Researcher: The target is a DUF4864 domain-containing protein from Mesorhizobium, possibly just one domain of it: MRSLLAAIGFSLASTALAQAGDAEVKAAQNTIEMQMDAFRAGDGVRAYSYAAPTIQNIFRTPDLFMSMVTNGYPPIRNPQQYSFGAVEEAANGTIAQRVMVTGPDGKEYEALYQLQRQPDGMFRIIGVSLKAANTIGA

The starting binder is a nanobody: QVQLQESGGGLVQAGGSLRLSCKASGITLGDFVFTWYRQAPGKERELVALIFSKLFYHTVDSVKGRFTISRDNVQNTVYLEMNNLKPEDTAVYYCNAFDFSTAQQYWGQGTQVTVSS

Predicted starting complex, target first:
Amino acid sequence: MRSLLAAIGFSLASTALAQAGDAEVKAAQNTIEMQMDAFRAGDGVRAYSYAAPTIQNIFRTPDLFMSMVTNGYPPIRNPQQYSFGAVEEAANGTIAQRVMVTGPDGKEYEALYQLQRQPDGMFRIIGVSLKAANTIGA
Amino acid sequence: QVQLQESGGGLVQAGGSLRLSCKASGITLGDFVFTWYRQAPGKERELVALIFSKLFYHTVDSVKGRFTISRDNVQNTVYLEMNNLKPEDTAVYYCNAFDFSTAQQYWGQGTQVTVSS
């Protein structure tokens, strides 16, 4: 007689698929971390390299890009600290990563990074939105 | 559902002026960068000017000092004021909006600018 217990062994395959998603999330997070490190170092050329071509085709030089970030996104340009929050993967493989940021004004912000694997295999940032975070007491 | 509508193109003699408008509809509050491109016949589309905020805008060298980009955030309208027009400015001018929050791009249909010598 066949045992129904043999079908339960397939749960290992489901675990493997979850691990593949985790590796891509970590690669996307690494891109964010490396850009944050470049901002901290004042390395505009390196920070620019993590922006996707769609952003680079609009902001055609590292200096123009850095000016945009400094003017439009001060909490990301000069964070006191940051941490990763919730993450989602879209059907097209885009990674949406929430980043909690303490701005230079000491206020809390929530950034939403969108990243996409590029033809060269690296994740690059295709979009960022930023909003003030509200502190919600229990 | 964001839609862009250009207007203000036309025929003008060299040395004249035009003001292009790009009205955005279907926009909610977001981080948009607006860009004017132009495409002359047989040439690639080229960036002319961009604006992200009142304090952050840029024009390319070939039009610097002649073209001014501005935006009205209440009306969601971007303007390209073109002065001292030259025949080489003849092109179809396109408005583009890029939404940083969704990584989506939107294009207008274009408006023809013709500068006669």

How does it sit?

Modeller: All structures and outcomes here are computed, with no experiment behind them. Numbering runs sequentially along each chain, without an antibody scheme.

The binder's Val33, Leu50, Phe52, Phe56, His58 and Phe98 cover a largely helical, hydrophobic target surface including Ile55, Ile58, Phe59, Leu64 and Met68. Its CDR3 also reaches the target's strands at Gln114, Ile126 and Val128. Each change is made on the template, the best design so far.

Researcher: The first step is phenylalanine 100 to leucine, in CDR3. The ring rests against target Ile55, Phe59 and Met68, and its backbone hydrogen-bonds to that of Val128. Is this an upgrade?

Modeller: No, it's a predicted downgrade. Leucine keeps the backbone bond but trades those hydrophobic partners for Tyr73, probably filling the space less well. Binder Phe98 gains target Thr54, while binder Val33 loses target Ile58.

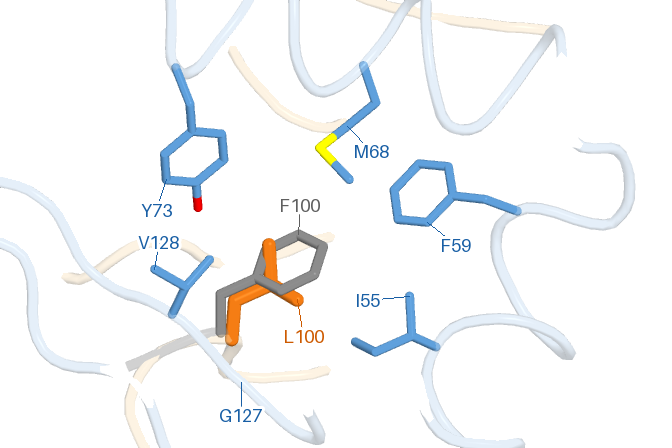
Phenylalanine 100 (gray) to leucine (orange), with target residues in blue, including Ile55, Phe59, Met68 and Tyr73. In every panel, a dashed line is a polar contact in that particular model; only those that persist from model to model count as bonds in the text.

Researcher: In CDR2, Phe56 touches target Phe59, Leu64, Ser67, Met68 and Asn71. Does phenylalanine 56 to tyrosine improve binding?

Modeller: No, predicted binding worsens. Tyrosine hydrogen-bonds to Leu64's backbone but loses Phe59 and Asn71. Accommodating the hydroxyl may shift the ring.

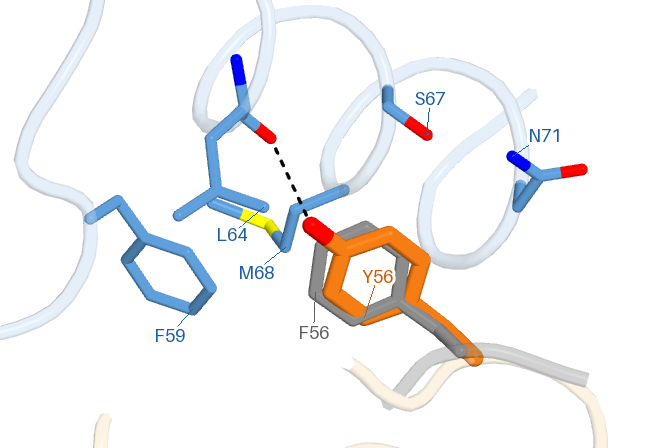
Phenylalanine 56 to tyrosine, with target Phe59, Leu64 and Asn71.

Researcher: What does phenylalanine 100 to tryptophan do to affinity, given the original ring's hydrophobic contacts and backbone bond?

Modeller: It lowers predicted affinity sharply. Tryptophan keeps target Ile55, Phe59 and Met68 and adds Gly127, but the Val128 bond disappears, as does binder Val33's contact with Ile58. Its bulk probably displaces the loop.

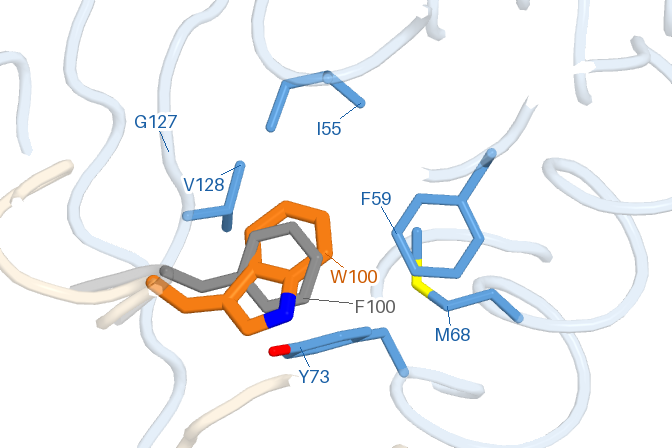
Phenylalanine 100 to tryptophan, with target Met68, Gly127 and Val128.

Researcher: Which way does affinity move with phenylalanine 100 to arginine, replacing the ring beside target Ile55, Phe59 and Met68?

Modeller: Steeply downward in the prediction, with no reliable placement for the binder. Burying a charge among those side chains is probably costly.

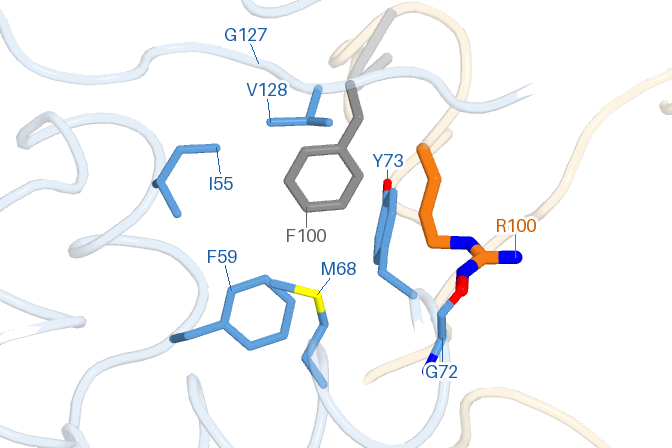
Phenylalanine 100 to arginine, with target Ile55, Phe59 and Met68.

Researcher: Judge phenylalanine 100 to asparagine, at the same hydrophobic patch. Does binding drop?

Modeller: Yes, predicted binding drops heavily, and the binder's position becomes uncertain. A short polar amide likely gives up water without gaining much packing.

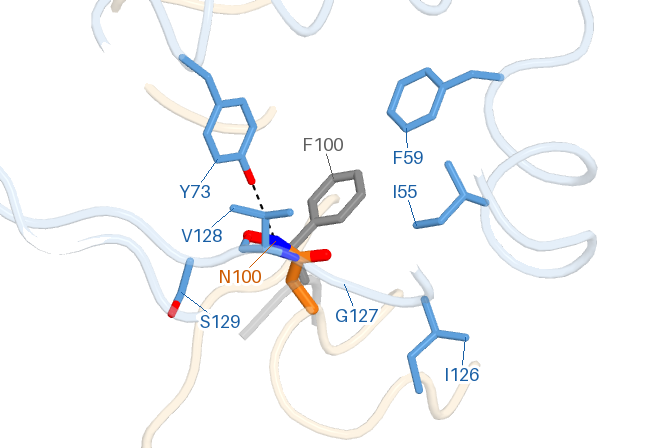
Phenylalanine 100 to asparagine, with target Ile55, Phe59 and Val128.

Researcher: Phe98 in CDR3 leans on target Ile55 and Ile58. Is phenylalanine 98 to glycine tighter, looser or the same?

Modeller: Much looser, as modelled, with no trustworthy arrangement of the complex. Removing the ring presumably leaves a gap and makes the loop floppier.

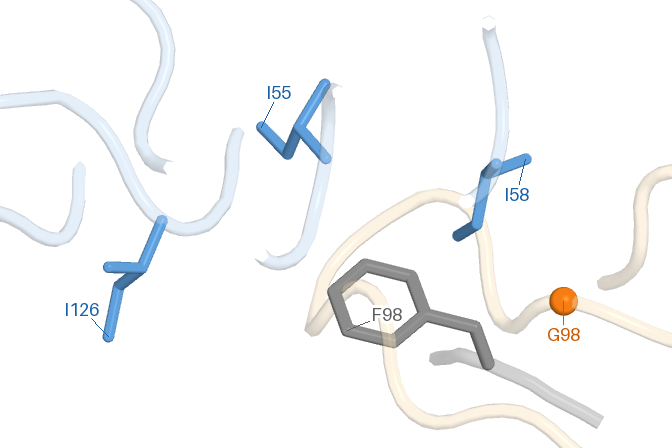
Phenylalanine 98 to glycine, with target Ile55 and Ile58.

Researcher: Val33 in CDR1 meets target Ile58 and Phe59. Is valine 33 to leucine an upgrade on the template?

Modeller: No, a predicted downgrade. Leucine touches the same residues, so the contacts don't explain it.

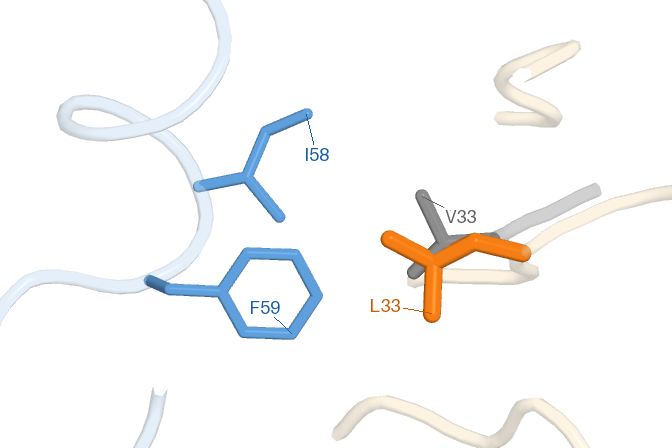
Valine 33 to leucine, with target Ile58 and Phe59.

Researcher: Back to the ring against target Ile55, Phe59 and Met68. Does phenylalanine 100 to valine improve binding?

Modeller: No, predicted binding is far worse, and no dependable binding mode emerges. Valine is hydrophobic but probably too short, and branching next to the backbone may constrain the loop.

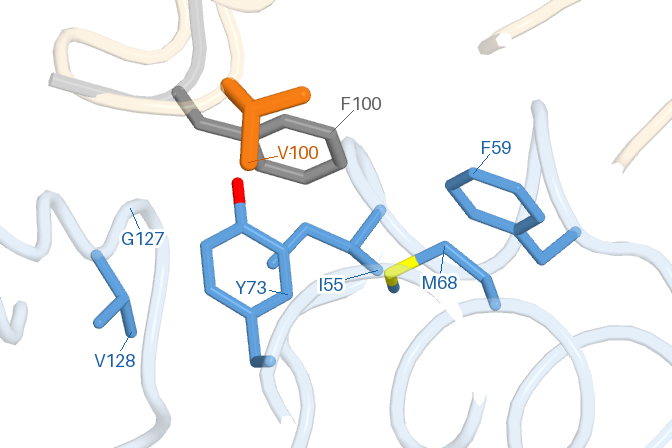
Phenylalanine 100 to valine, with target Ile55, Phe59 and Met68.

Researcher: Leu50 in CDR2 contacts target Ile58 and Phe59. What does leucine 50 to methionine do?

Modeller: It lowers the expected affinity. Methionine keeps Phe59 but swaps Ile58 for Leu64. Binder Val33 also loses Ile58, and binder Phe56 loses Phe59. Leucine's branched shape may fit this cluster better.

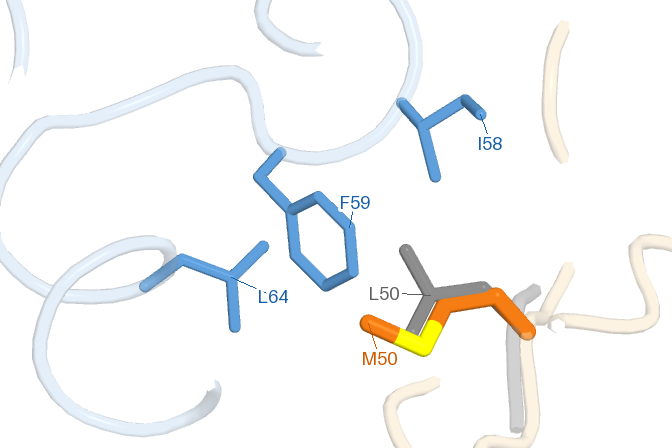
Leucine 50 to methionine, with target Ile58, Phe59 and Leu64.

Researcher: Ala103 in CDR3 sits against target Ile126. Where does affinity go with alanine 103 to leucine?

Modeller: Far downward, by prediction. Leucine still touches Ile126, but binder Phe100 loses its Val128 bond and binder Val33 loses Ile58. The extra bulk may lever CDR3 off the strand.

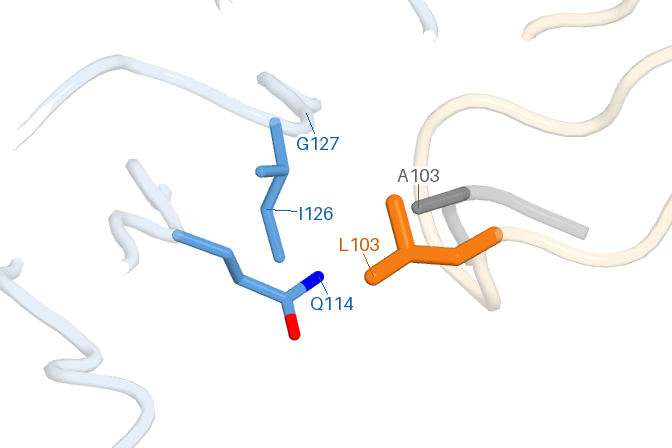
Alanine 103 to leucine, with target Ile126 and Gly127.

Researcher: Asp31 in CDR1 touches and hydrogen-bonds to target Tyr73. Does binding drop with aspartate 31 to arginine?

Modeller: No, predicted binding holds about steady. Arginine bonds to the backbone of target Gly72 instead. Tolerating a charge reversal suggests an undemanding position. The template keeps aspartate.

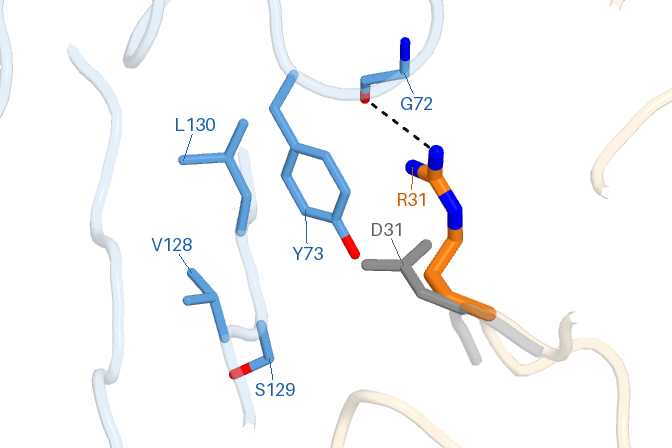
Aspartate 31 to arginine, with target Gly72 and Tyr73.

Researcher: Ser101 in CDR3 hydrogen-bonds through its backbone to target Gln114. What's the verdict on serine 101 to tyrosine?

Modeller: Looser, in the prediction. The bond survives and the ring reaches target Ser129, but binder Val33 loses Ile58 and binder Phe56 loses Phe59. The ring may nudge the whole binder, though that is uncertain.

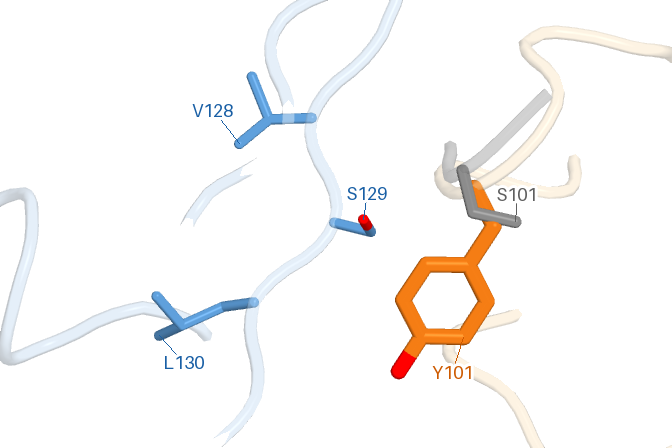
Serine 101 to tyrosine, with target Val128, Ser129 and Leu130.

Researcher: The binder's Leu55, in CDR2, only grazes target Asn71. Is leucine 55 to asparagine an upgrade?

Modeller: Yes, a predicted upgrade, and it becomes the template. Asparagine also just brushes Asn71, and binder Phe56 loses Phe59, so the contacts offer no explanation. A polar residue may better suit this peripheral spot or the loop's shape.

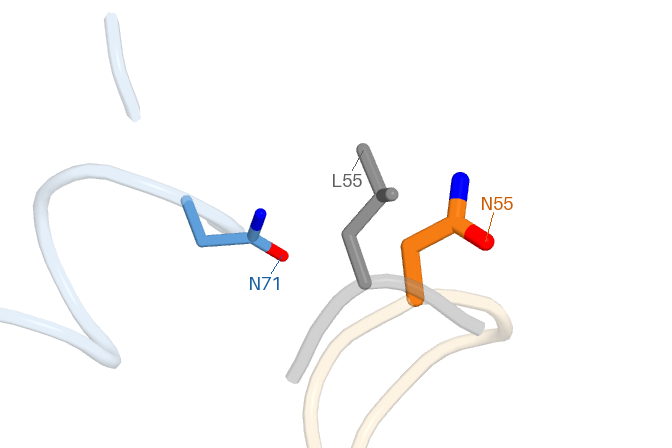
Leucine 55 to asparagine, with target Asn71.

Researcher: In this template, binder Phe98 rests on target Ile58. Does phenylalanine 98 to lysine improve binding?

Modeller: No, predicted binding is much worse, and the binder cannot be placed with confidence. A flexible, charged chain is probably a poor substitute for a ring against isoleucine.

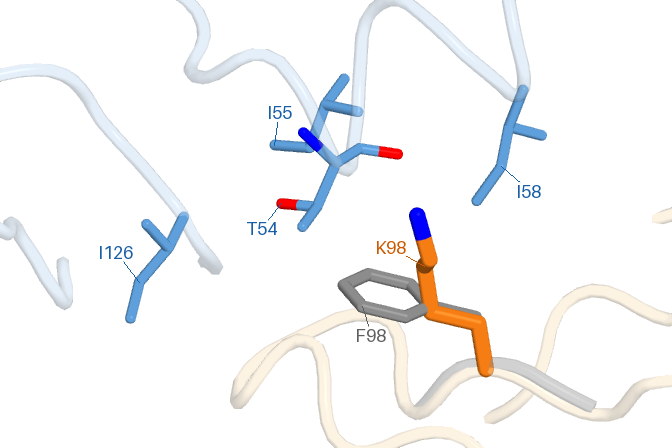
Phenylalanine 98 to lysine, laid onto the earlier design's pose, with target Ile55 and Ile58.

Researcher: The binder's His58, in CDR2, lies against target Leu64. What does histidine 58 to methionine do to affinity?

Modeller: The computed affinity falls. Methionine hardly reaches Leu64, and the binder's framework Leu47 loses its contact with target Ile58. The flat ring seems to fit better here.

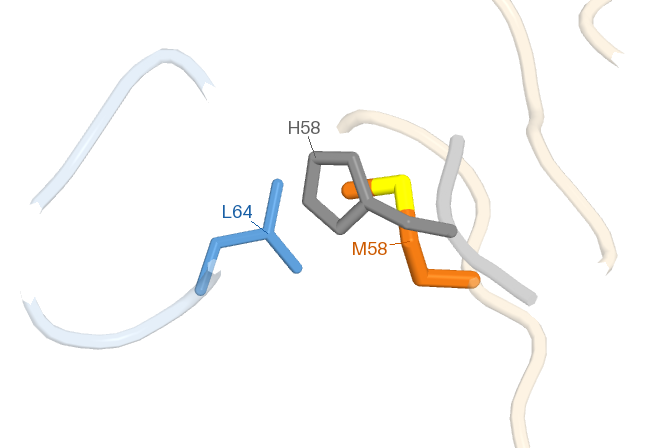
Histidine 58 to methionine, with target Leu64.

Researcher: Which direction does affinity take with phenylalanine 98 to tyrosine, again at the ring on target Ile58?

Modeller: Upward, as predicted, and the change joins Asn55 in the template. Tyrosine touches target Thr54, Ile55 and Ile58, and hydrogen-bonds to Thr54 and the backbone of Ile126. It likely gains by keeping the ring while finding polar partners on both helix and strand.

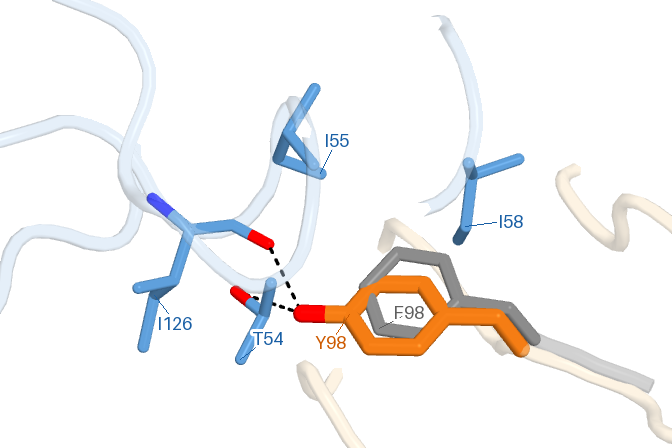
Phenylalanine 98 to tyrosine, with target Thr54, Ile58 and Ile126.

Researcher: Binder Phe100 now touches target Ile55 and Phe59 and retains its Val128 bond. Does binding drop with phenylalanine 100 to methionine?

Modeller: No, predicted binding climbs, and the change is kept. Methionine holds Ile55 and the backbone bond but loses Phe59, while binder Val33 loses Ile58, so added contacts aren't the reason. Its flexible, unbranched chain may fit with less strain. The other replacements here were made on an earlier template, which limits the comparison.

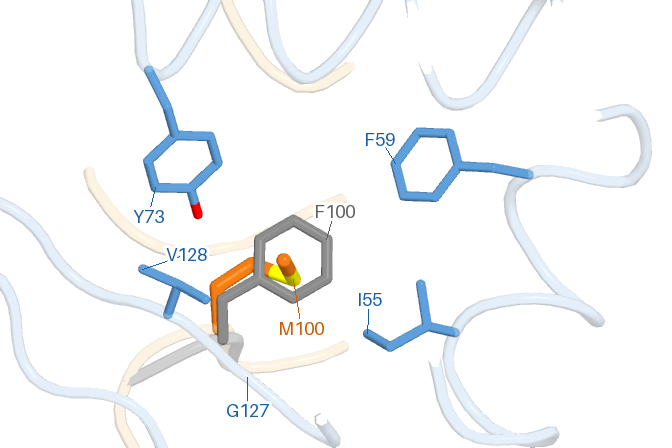
Phenylalanine 100 to methionine, with target Ile55, Phe59 and Val128.

Researcher: Which design is best overall?

Modeller: The one carrying Asn55, Tyr98 and Met100. It has a confidently modelled interface and is predicted to bind far better than the start: QVQLQESGGGLVQAGGSLRLSCKASGITLGDFVFTWYRQAPGKERELVALIFSKNFYHTVDSVKGRFTISRDNVQNTVYLEMNNLKPEDTAVYYCNAYDMSTAQQYWGQGTQVTVSS

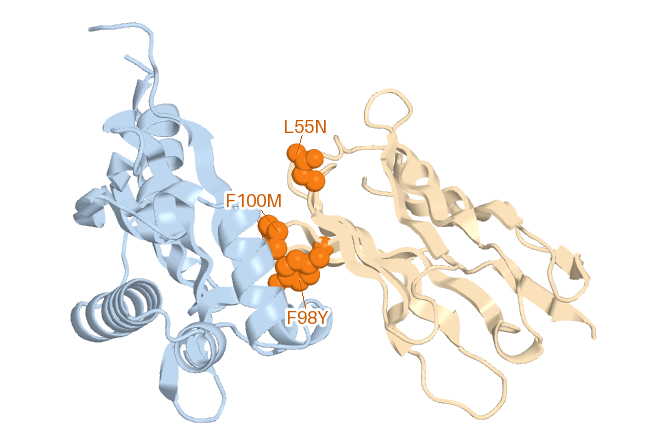
The final complex, with the target pale blue, the binder pale orange and the changed side chains as orange spheres.

Researcher: What does this target want from a binder?

Modeller: The predictions favor close-fitting cover of its hydrophobic surface. On the binder, that means Val33, Leu47 and Leu50 around target Ile58 and Phe59, with the rings of Phe52, Phe56 and His58 over Leu64, Met68 and Tyr73.

In CDR3, position 98 favors a ring, best of those tried a tyrosine bonding to target Thr54 and Ile126. Position 100 favors methionine or phenylalanine against target Ile55, with its backbone bonded to Val128. Small residues suit 101, by target Gln114, and 103, by Ile126. At the margins, binder position 55 prefers asparagine to leucine, and 31 accepts either charge.

The predictions argue against charge at 98 or 100, removing the ring at 98, and short, branched or oversized side chains at 100. They also discourage extra bulk at 33, 101 or 103, methionine at 50 or 58, and a hydroxyl at 56, where a new hydrogen bond appears not to repay the lost packing.